# Fitting a helical minibinder to a DUF3263 protein

The target is a DUF3263 domain-containing protein from Microbacterium, possibly one domain of it.

Target sequence: MALSDRDRSILDFEARWPRHSASKEEAIRSELAVTPARYYQLLGRLVDDRDALAHDPLLLHRLRRQRDRRVRATAAEALSLGR

Starting design: MSNRKYSKEEREQLLRNLKNFLRAQKAYPAKTPTIQENIGMAEKRIAKLEKGEATDKEVAEMVKELKEAAYTFLLIVEFSEDD

Backbone model:
């Protein structure tokens, strides 16, 4: 399924605003007309999207690495509790 | 809304979860509007639970609020580039 205009706007926005901040929250509301909570929900859904990866490979590889680090840390913690 | 009942133990677990969430919000380096809202929500809900004044309906609302706010916060932390 092809990326919607909103999906492309979210990806292009994340590329310009990689760090969470008060200014980023203001820009999310003014430029994308969504709440910060909605923005991050939509971004999270795009991380596994094939068309998102094709649209901005550098961004998507970074986002996937960040999520994969958290998944690995969570799995390692679960195995540690089994000790 | 719901006829679900919450035991004393479940209420104490919610209270612990809210306190942990509050601590995480206060430790976040940037005090953005979302982080400030999370702190206010957590403090208000903690106070009401400690007074013993929350109905089962209100506890259900607190559980939903915390789940949504925690998920948004997880994504903020996971995907934000650090300074």
């Amino acid at each position: 399924m092809a990326l919607s205009d909103r999906d492309r706007s979210i990806l292009d926005f994340e590329a310009r605003w990689p760090r969470h901040s008060a200014s980023k929250e203001e820009a999310i509301r003014s430029e994308l007309a969504v709440t910060p909570a909605r923005y991050y929900q939509l971004l999270g859904r795009l991380v596994d999207d094939r068309d998102a990866l094709a649209h901005d490979p550098l961004l998507l590889h970074r986002l996937r690495r960040q999520r994969d680090r958290r998944v690995r840390a969570t799995a390692a913690e679960a195995l540690s509790l089994g000790r | 809304m719901s006829n679900r009942k919450y035991s004393k133990e479940e209420r104490e677990q919610l209270l612990r979860n809210l306190k942990n969430f509050l601590r995480a919000q206060k430790a976040y380096p940037a005090k953005t509007p979302t982080i400030q809202e999370n702190i206010g929500m957590a403090e208000k809900r903690i106070a009401k639970l400690e007074k013993g004044e929350a109905t089962d309906k209100e506890v259900a609302e607190m559980v939903k609020e915390l789940k949504e706010a925690a998920y948004t916060f997880l994504l903020i932390v996971e995907f934000s580039e650090d300074d």

The 83-residue binder makes contact mainly through two regions. Its loop residue Thr32, with Pro33 and Thr34 of helix 2, sits against the target's His20 to Glu25 stretch. The end of helix 3 lies along the target's Ala37, Tyr40, Val47, Leu63, Arg67 and Arg70, and the tail reaches Pro18 and Arg62. Nothing here has been assayed: all structures and effects on binding are model predictions.

## 1. E78A

With E78A, the binder is predicted to outperform the starting design. Glu78, in helix 3, lies against the target's Arg67 and Arg70 without a salt bridge. Alanine keeps the Arg67 contact and adds a backbone hydrogen bond to it, while binder Phe79 reaches target Gly44. A small, helix-favoring residue may seat the helix better. This variant becomes the current lead.

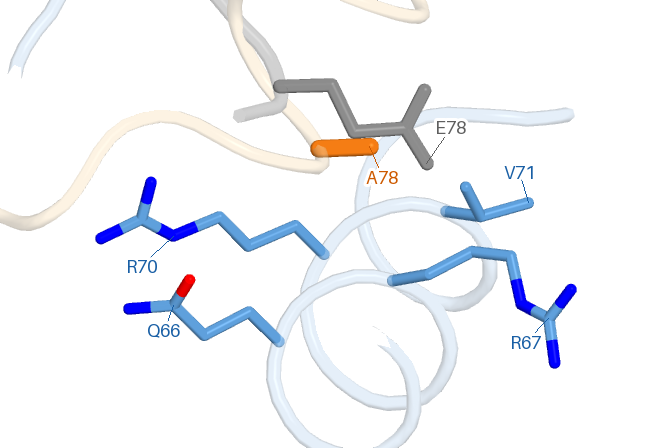
E78A near target Arg67 and Arg70, with the old side chain gray, the new one orange and target residues blue. In every panel, a dashed line is a polar contact in that particular model; the discussion ignores those that don't recur across predictions.

## 2. N17L

In silico, the N17L variant's affinity declines relative to the current lead. Asn17, in helix 1, hydrogen-bonds to the backbone of target Ser80. Leucine touches the target's Glu77 and Leu81 but cannot make that bond, which the extra packing apparently fails to replace.

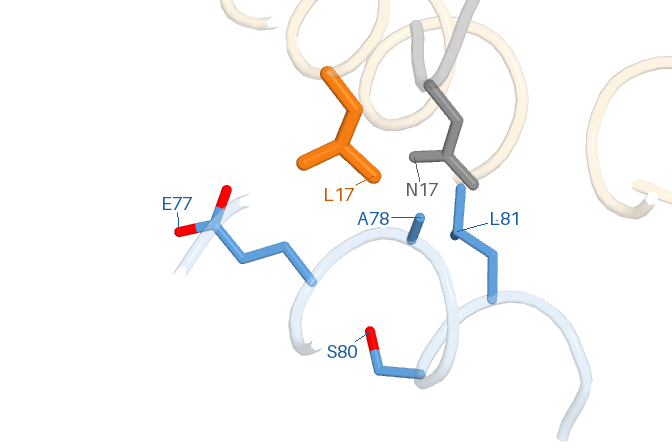
N17L near target Glu77, Ser80 and Leu81.

## 3. A30V and E61Q

For A30V with E61Q, the computed result is a large loss of binding. The binder's loop residue Ala30 only grazes target His20, and valine holds no lasting contact. Position 61, in helix 3, has none before or after. The contacts do not explain a loss this large.

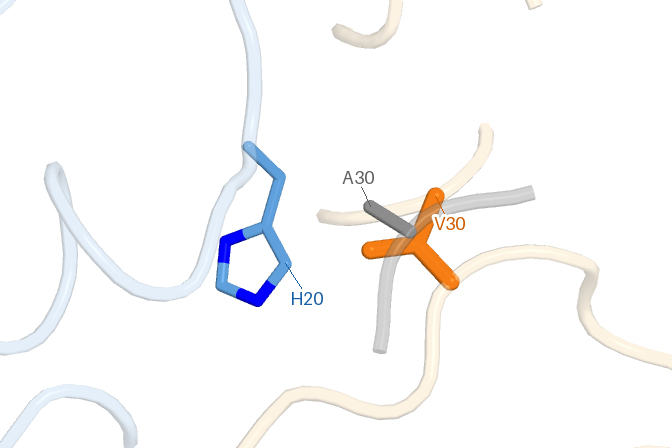
A30V beside target His20.

## 4. S80N

Applied to the current lead, S80N is predicted to disfavor binding. Asparagine preserves the hydrogen bond from this helix 3 position to the backbone of target His20 and packs against Arg19 and His20. However, the binder shifts, and the backbone bonds from its residues 77 and 80 to target Arg70 disappear. The site may be too tight for the larger group.

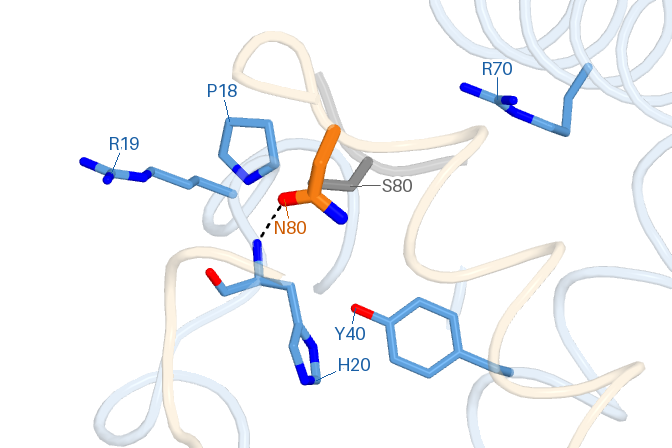
S80N among target Arg19, His20 and Arg70.

## 5. A78D

The A78D variant underperforms the current lead in the model. Aspartate touches target Arg70 without forming a salt bridge and gives up alanine's contacts with Arg67. Nearby positive charge evidently does not guarantee a good home for an acid, and aspartate's low helix propensity may contribute.

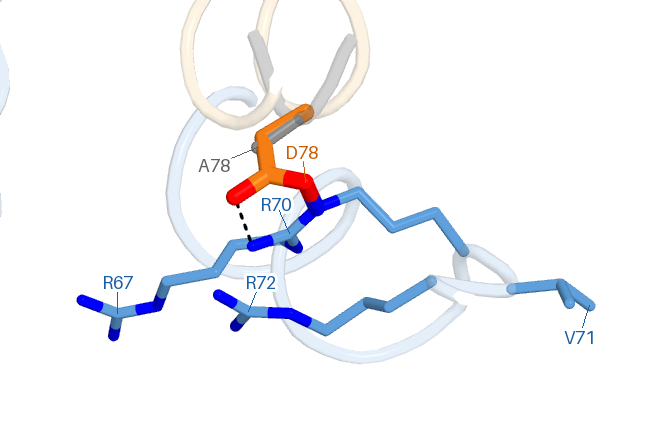
A78D near target Arg67 and Arg70.

## 6. Q25L and K67A

With Q25L and K67A together, computed affinity declines. Binder position 25, in helix 1, has no persistent target contact in either form. Lys67, in helix 3, merely brushes the target's Leu81 and Gly82, and alanine loses that touch. The binder's Asp82 also loses a backbone bond to target Arg19, but neither change can be singled out.

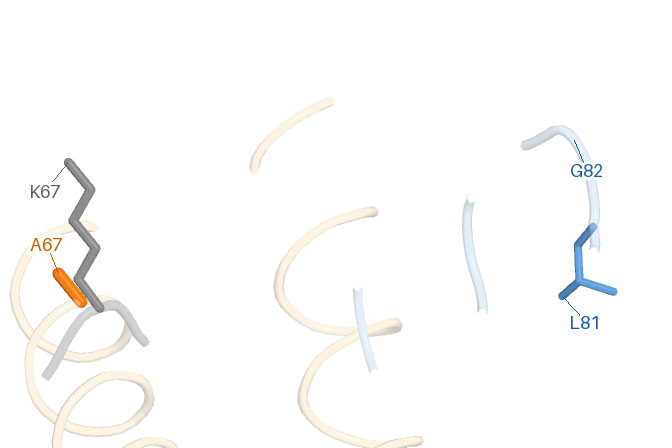
K67A near target Leu81 and Gly82.

## 7. I76T and S80A

Pairing I76T with S80A gives a large predicted loss, and the binder can no longer be placed reliably. In the lead, Ile76 of helix 3 packs against the target's His20 and Tyr40, while Ser80 bonds to the His20 backbone. Threonine offers less nonpolar surface and alanine lacks the hydroxyl, so either could be responsible.

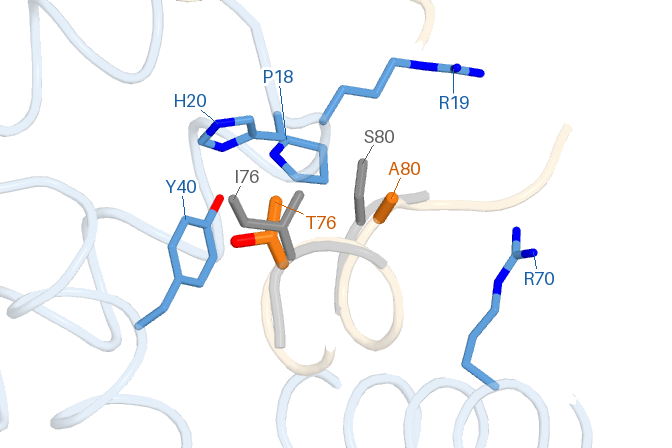
I76T and S80A near target His20 and Tyr40.

## 8. I76Q

On its own, I76Q strongly disfavors modelled binding, again leaving the binding mode uncertain. A polar amide replaces the hydrocarbon that lay against the target's His20 and Tyr40 rings, suggesting that this position needs a hydrophobic side chain.

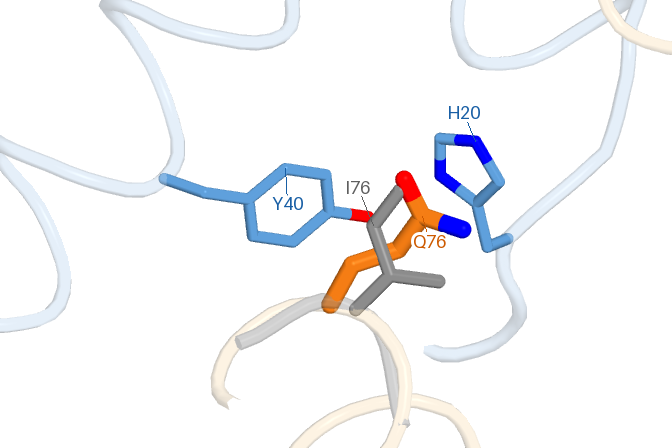
I76Q near target His20 and Tyr40.

## 9. T32D and E81K

Carrying T32D and E81K, the binder is predicted to fall far behind the lead, with no dependable placement. Its Thr32 hydrogen-bonds to target Glu25, and its tail residue Glu81 forms a salt bridge with target Arg62. Each change would bring like charges together, though their effects cannot be separated.

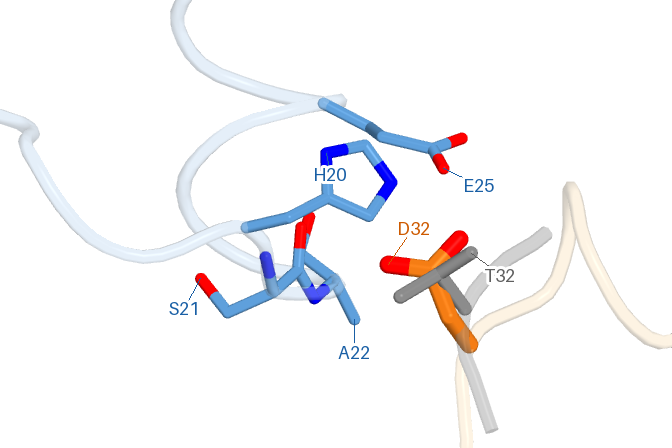
T32D, laid onto the earlier design's pose, near target His20, Ser21, Ala22 and Glu25.

## 10. T72V and I76L

In silico, T72V with I76L improves affinity over the current lead. Valine swaps the hydroxyl of Thr72, in helix 3, for a methyl and extends its contacts from target Ala37 to Tyr40 and Gln41. Leu76 retains isoleucine's partners, His20 and Tyr40. Better nonpolar packing around Tyr40 is a plausible cause, but the credit belongs to the pair. Both are carried forward.

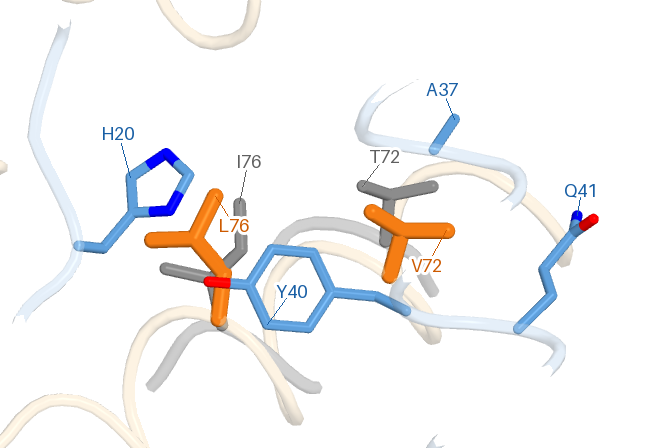
T72V and I76L near target His20, Ala37, Tyr40 and Gln41.

## 11. Y71H and A78W

For Y71H with A78W, the predicted result is a loss of binding. Tyr71, in helix 3, skims the target's Gln41 and Gly44, and histidine makes no lasting contact. Where Ala78 now touches only target Arg70, tryptophan spreads over Arg67, Arg70 and Val71. The broader contact does not yield a better design, although either change could be the cause.

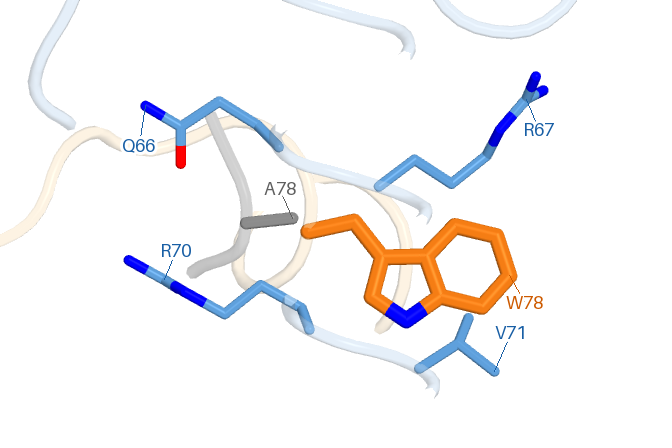
A78W among target Arg67, Arg70 and Val71.

## 12. D83S

Applied to the current lead, D83S is essentially neutral for predicted binding. Serine gives up the salt bridge between the binder's last residue and target Arg19. An ion pair at a presumably mobile chain end appears to be worth little. The lead keeps Asp83.

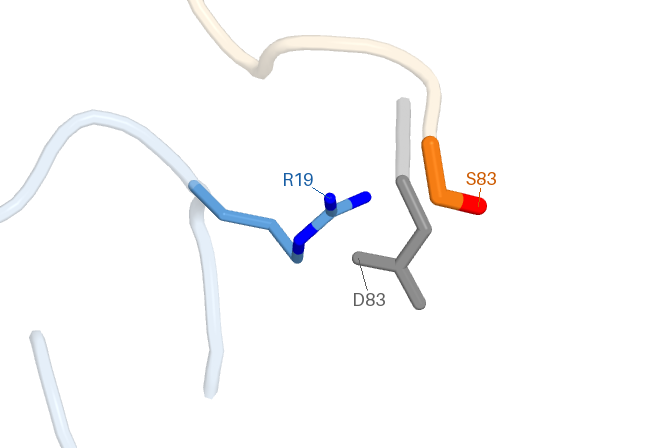
D83S beside target Arg19.

## 13. A78G

With A78G, the binder is expected to bind far more weakly than the lead. Alanine's methyl rests on target Arg70, whereas glycine scarcely reaches Gln66 and Arg70. Binder Phe79 loses target Arg67, and binder Glu81 loses Pro18. Glycine probably loosens the helix end, so small size alone is not enough.

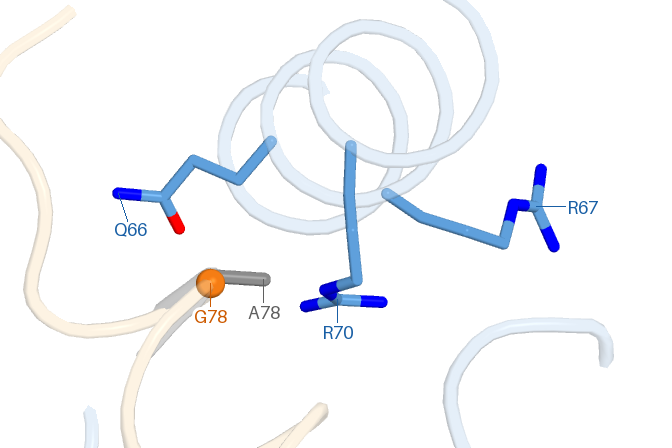
A78G near target Gln66, Arg67 and Arg70.

## 14. L75I

The L75I variant's computed affinity declines steeply. Leu75, in helix 3, packs against the target's Tyr40 and Arg67, while isoleucine keeps Tyr40 but trades Arg67 for Gly44. The two are isomers, so shape is the likely issue: branching next to the backbone may fit this site poorly.

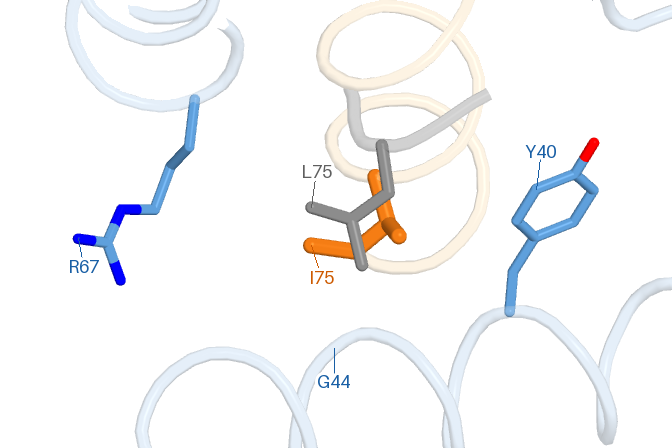
L75I among target Tyr40, Gly44 and Arg67.

## 15. F79Y

For F79Y, the model indicates a large loss of binding. Phe79, in helix 3, occupies a mostly hydrophobic pocket formed by the target's Tyr40, Leu43, Val47, Leu63 and Arg67. Tyrosine loses Tyr40 and Leu43, suggesting that its hydroxyl, costly to bury, displaces the ring.

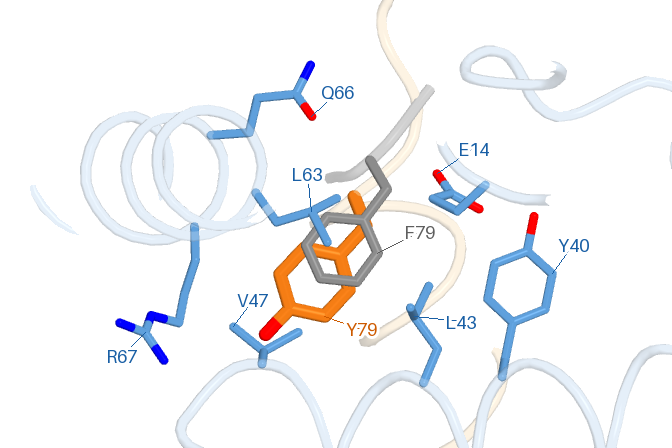
F79Y among target Tyr40, Leu43, Val47, Leu63 and Arg67.

## 16. E65F

Added to the current lead, E65F favors predicted binding. Neither side chain at this helix 3 position holds a contact with the target, but the binder's tail rearranges. Its Glu81 leaves the target's Pro18 and Arg62 for a backbone bond to Gln66 and a salt bridge with Arg69, and its Asp82 bonds to Arg69 through the backbone. The effect seems indirect, and the contacts do not reveal how it arises. The change is kept.

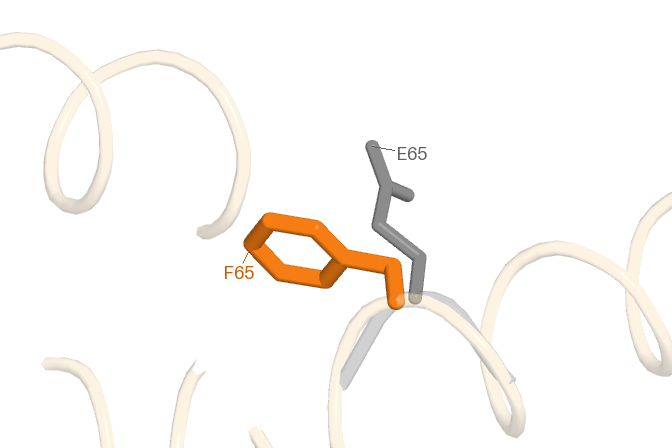
E65F, with no target residue close enough to be drawn.

## 17. Y28A and L76N

With Y28A and L76N, the binder greatly underperforms the lead in the model and has no reliable placement. Its loop residue Tyr28 only lightly touches target His20, while Leu76 packs on His20 and Tyr40. The result fits the earlier losses with polar residues at 76, though removing the Tyr28 ring may also matter.

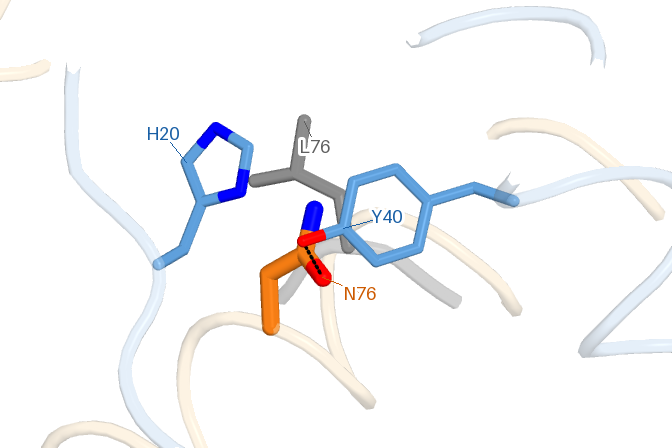
L76N near target His20 and Tyr40.

## 18. T32N

In silico, T32N sharply lowers affinity and leaves the complex poorly defined. Binder Thr32 nestles against the target's His20, Ser21, Ala22 and Glu25, hydrogen-bonding to the last. Asparagine is also neutral and polar, so threonine's branched shape and hydroxyl position probably matter.

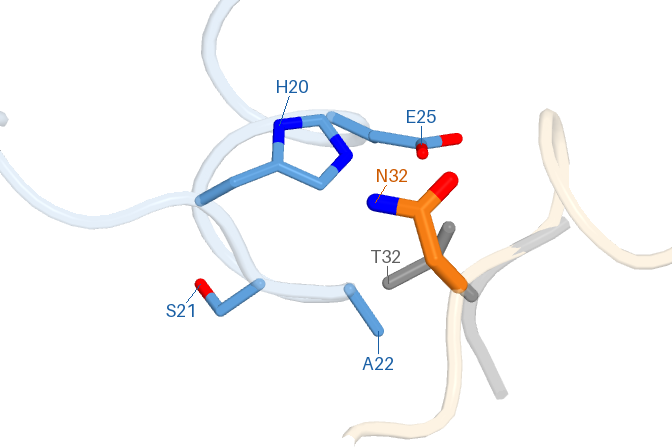
T32N, laid onto the earlier design's pose, near target His20, Ser21, Ala22 and Glu25.

## The resulting design

The best design is variant 16, which combines E65F, T72V, I76L and E78A. It is predicted to bind far better than the starting design, through a confidently modelled interface.

Final sequence: MSNRKYSKEEREQLLRNLKNFLRAQKAYPAKTPTIQENIGMAEKRIAKLEKGEATDKEVAEMVKFLKEAAYVFLLLVAFSEDD

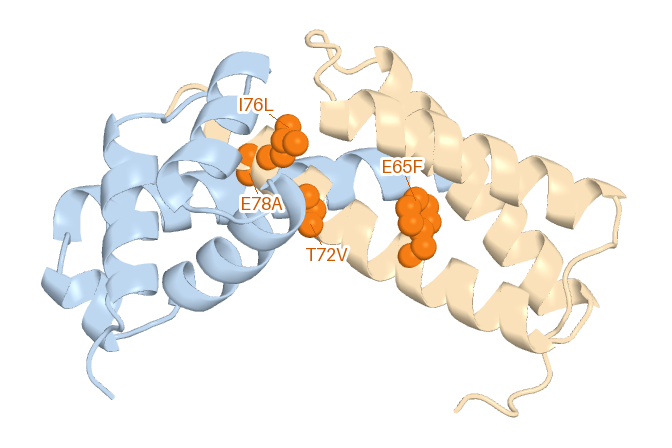
The final complex, with the target pale blue, the binder pale orange and side chains that differ from the start as orange spheres.

## What this target wants

The predictions favor a hydrophobic helix face centered on target Tyr40. On the binder, that means phenylalanine at 79 for the Leu43, Val47 and Leu63 pocket, leucine at 75, and an aliphatic residue at 76, with Leu76 and Val72 favored as a pair. Alanine does best at 78, beside the target's arginines.

Small hydroxyl side chains supply the polar anchors: binder Thr32 and Thr34 bond to target Glu25, and binder Ser80 to the His20 backbone. Asparagine is preferred to leucine at binder position 17. The acidic tail pairs with target arginines, although its partners vary and Asp83 appears dispensable. Phe65 helps without direct contact.

The predictions argue against polar residues at 76, tyrosine at 79, isoleucine at 75, acids or glycine at 78, and asparagine at 32 or 80. At this interface, even a chemically conservative change can carry a large predicted cost.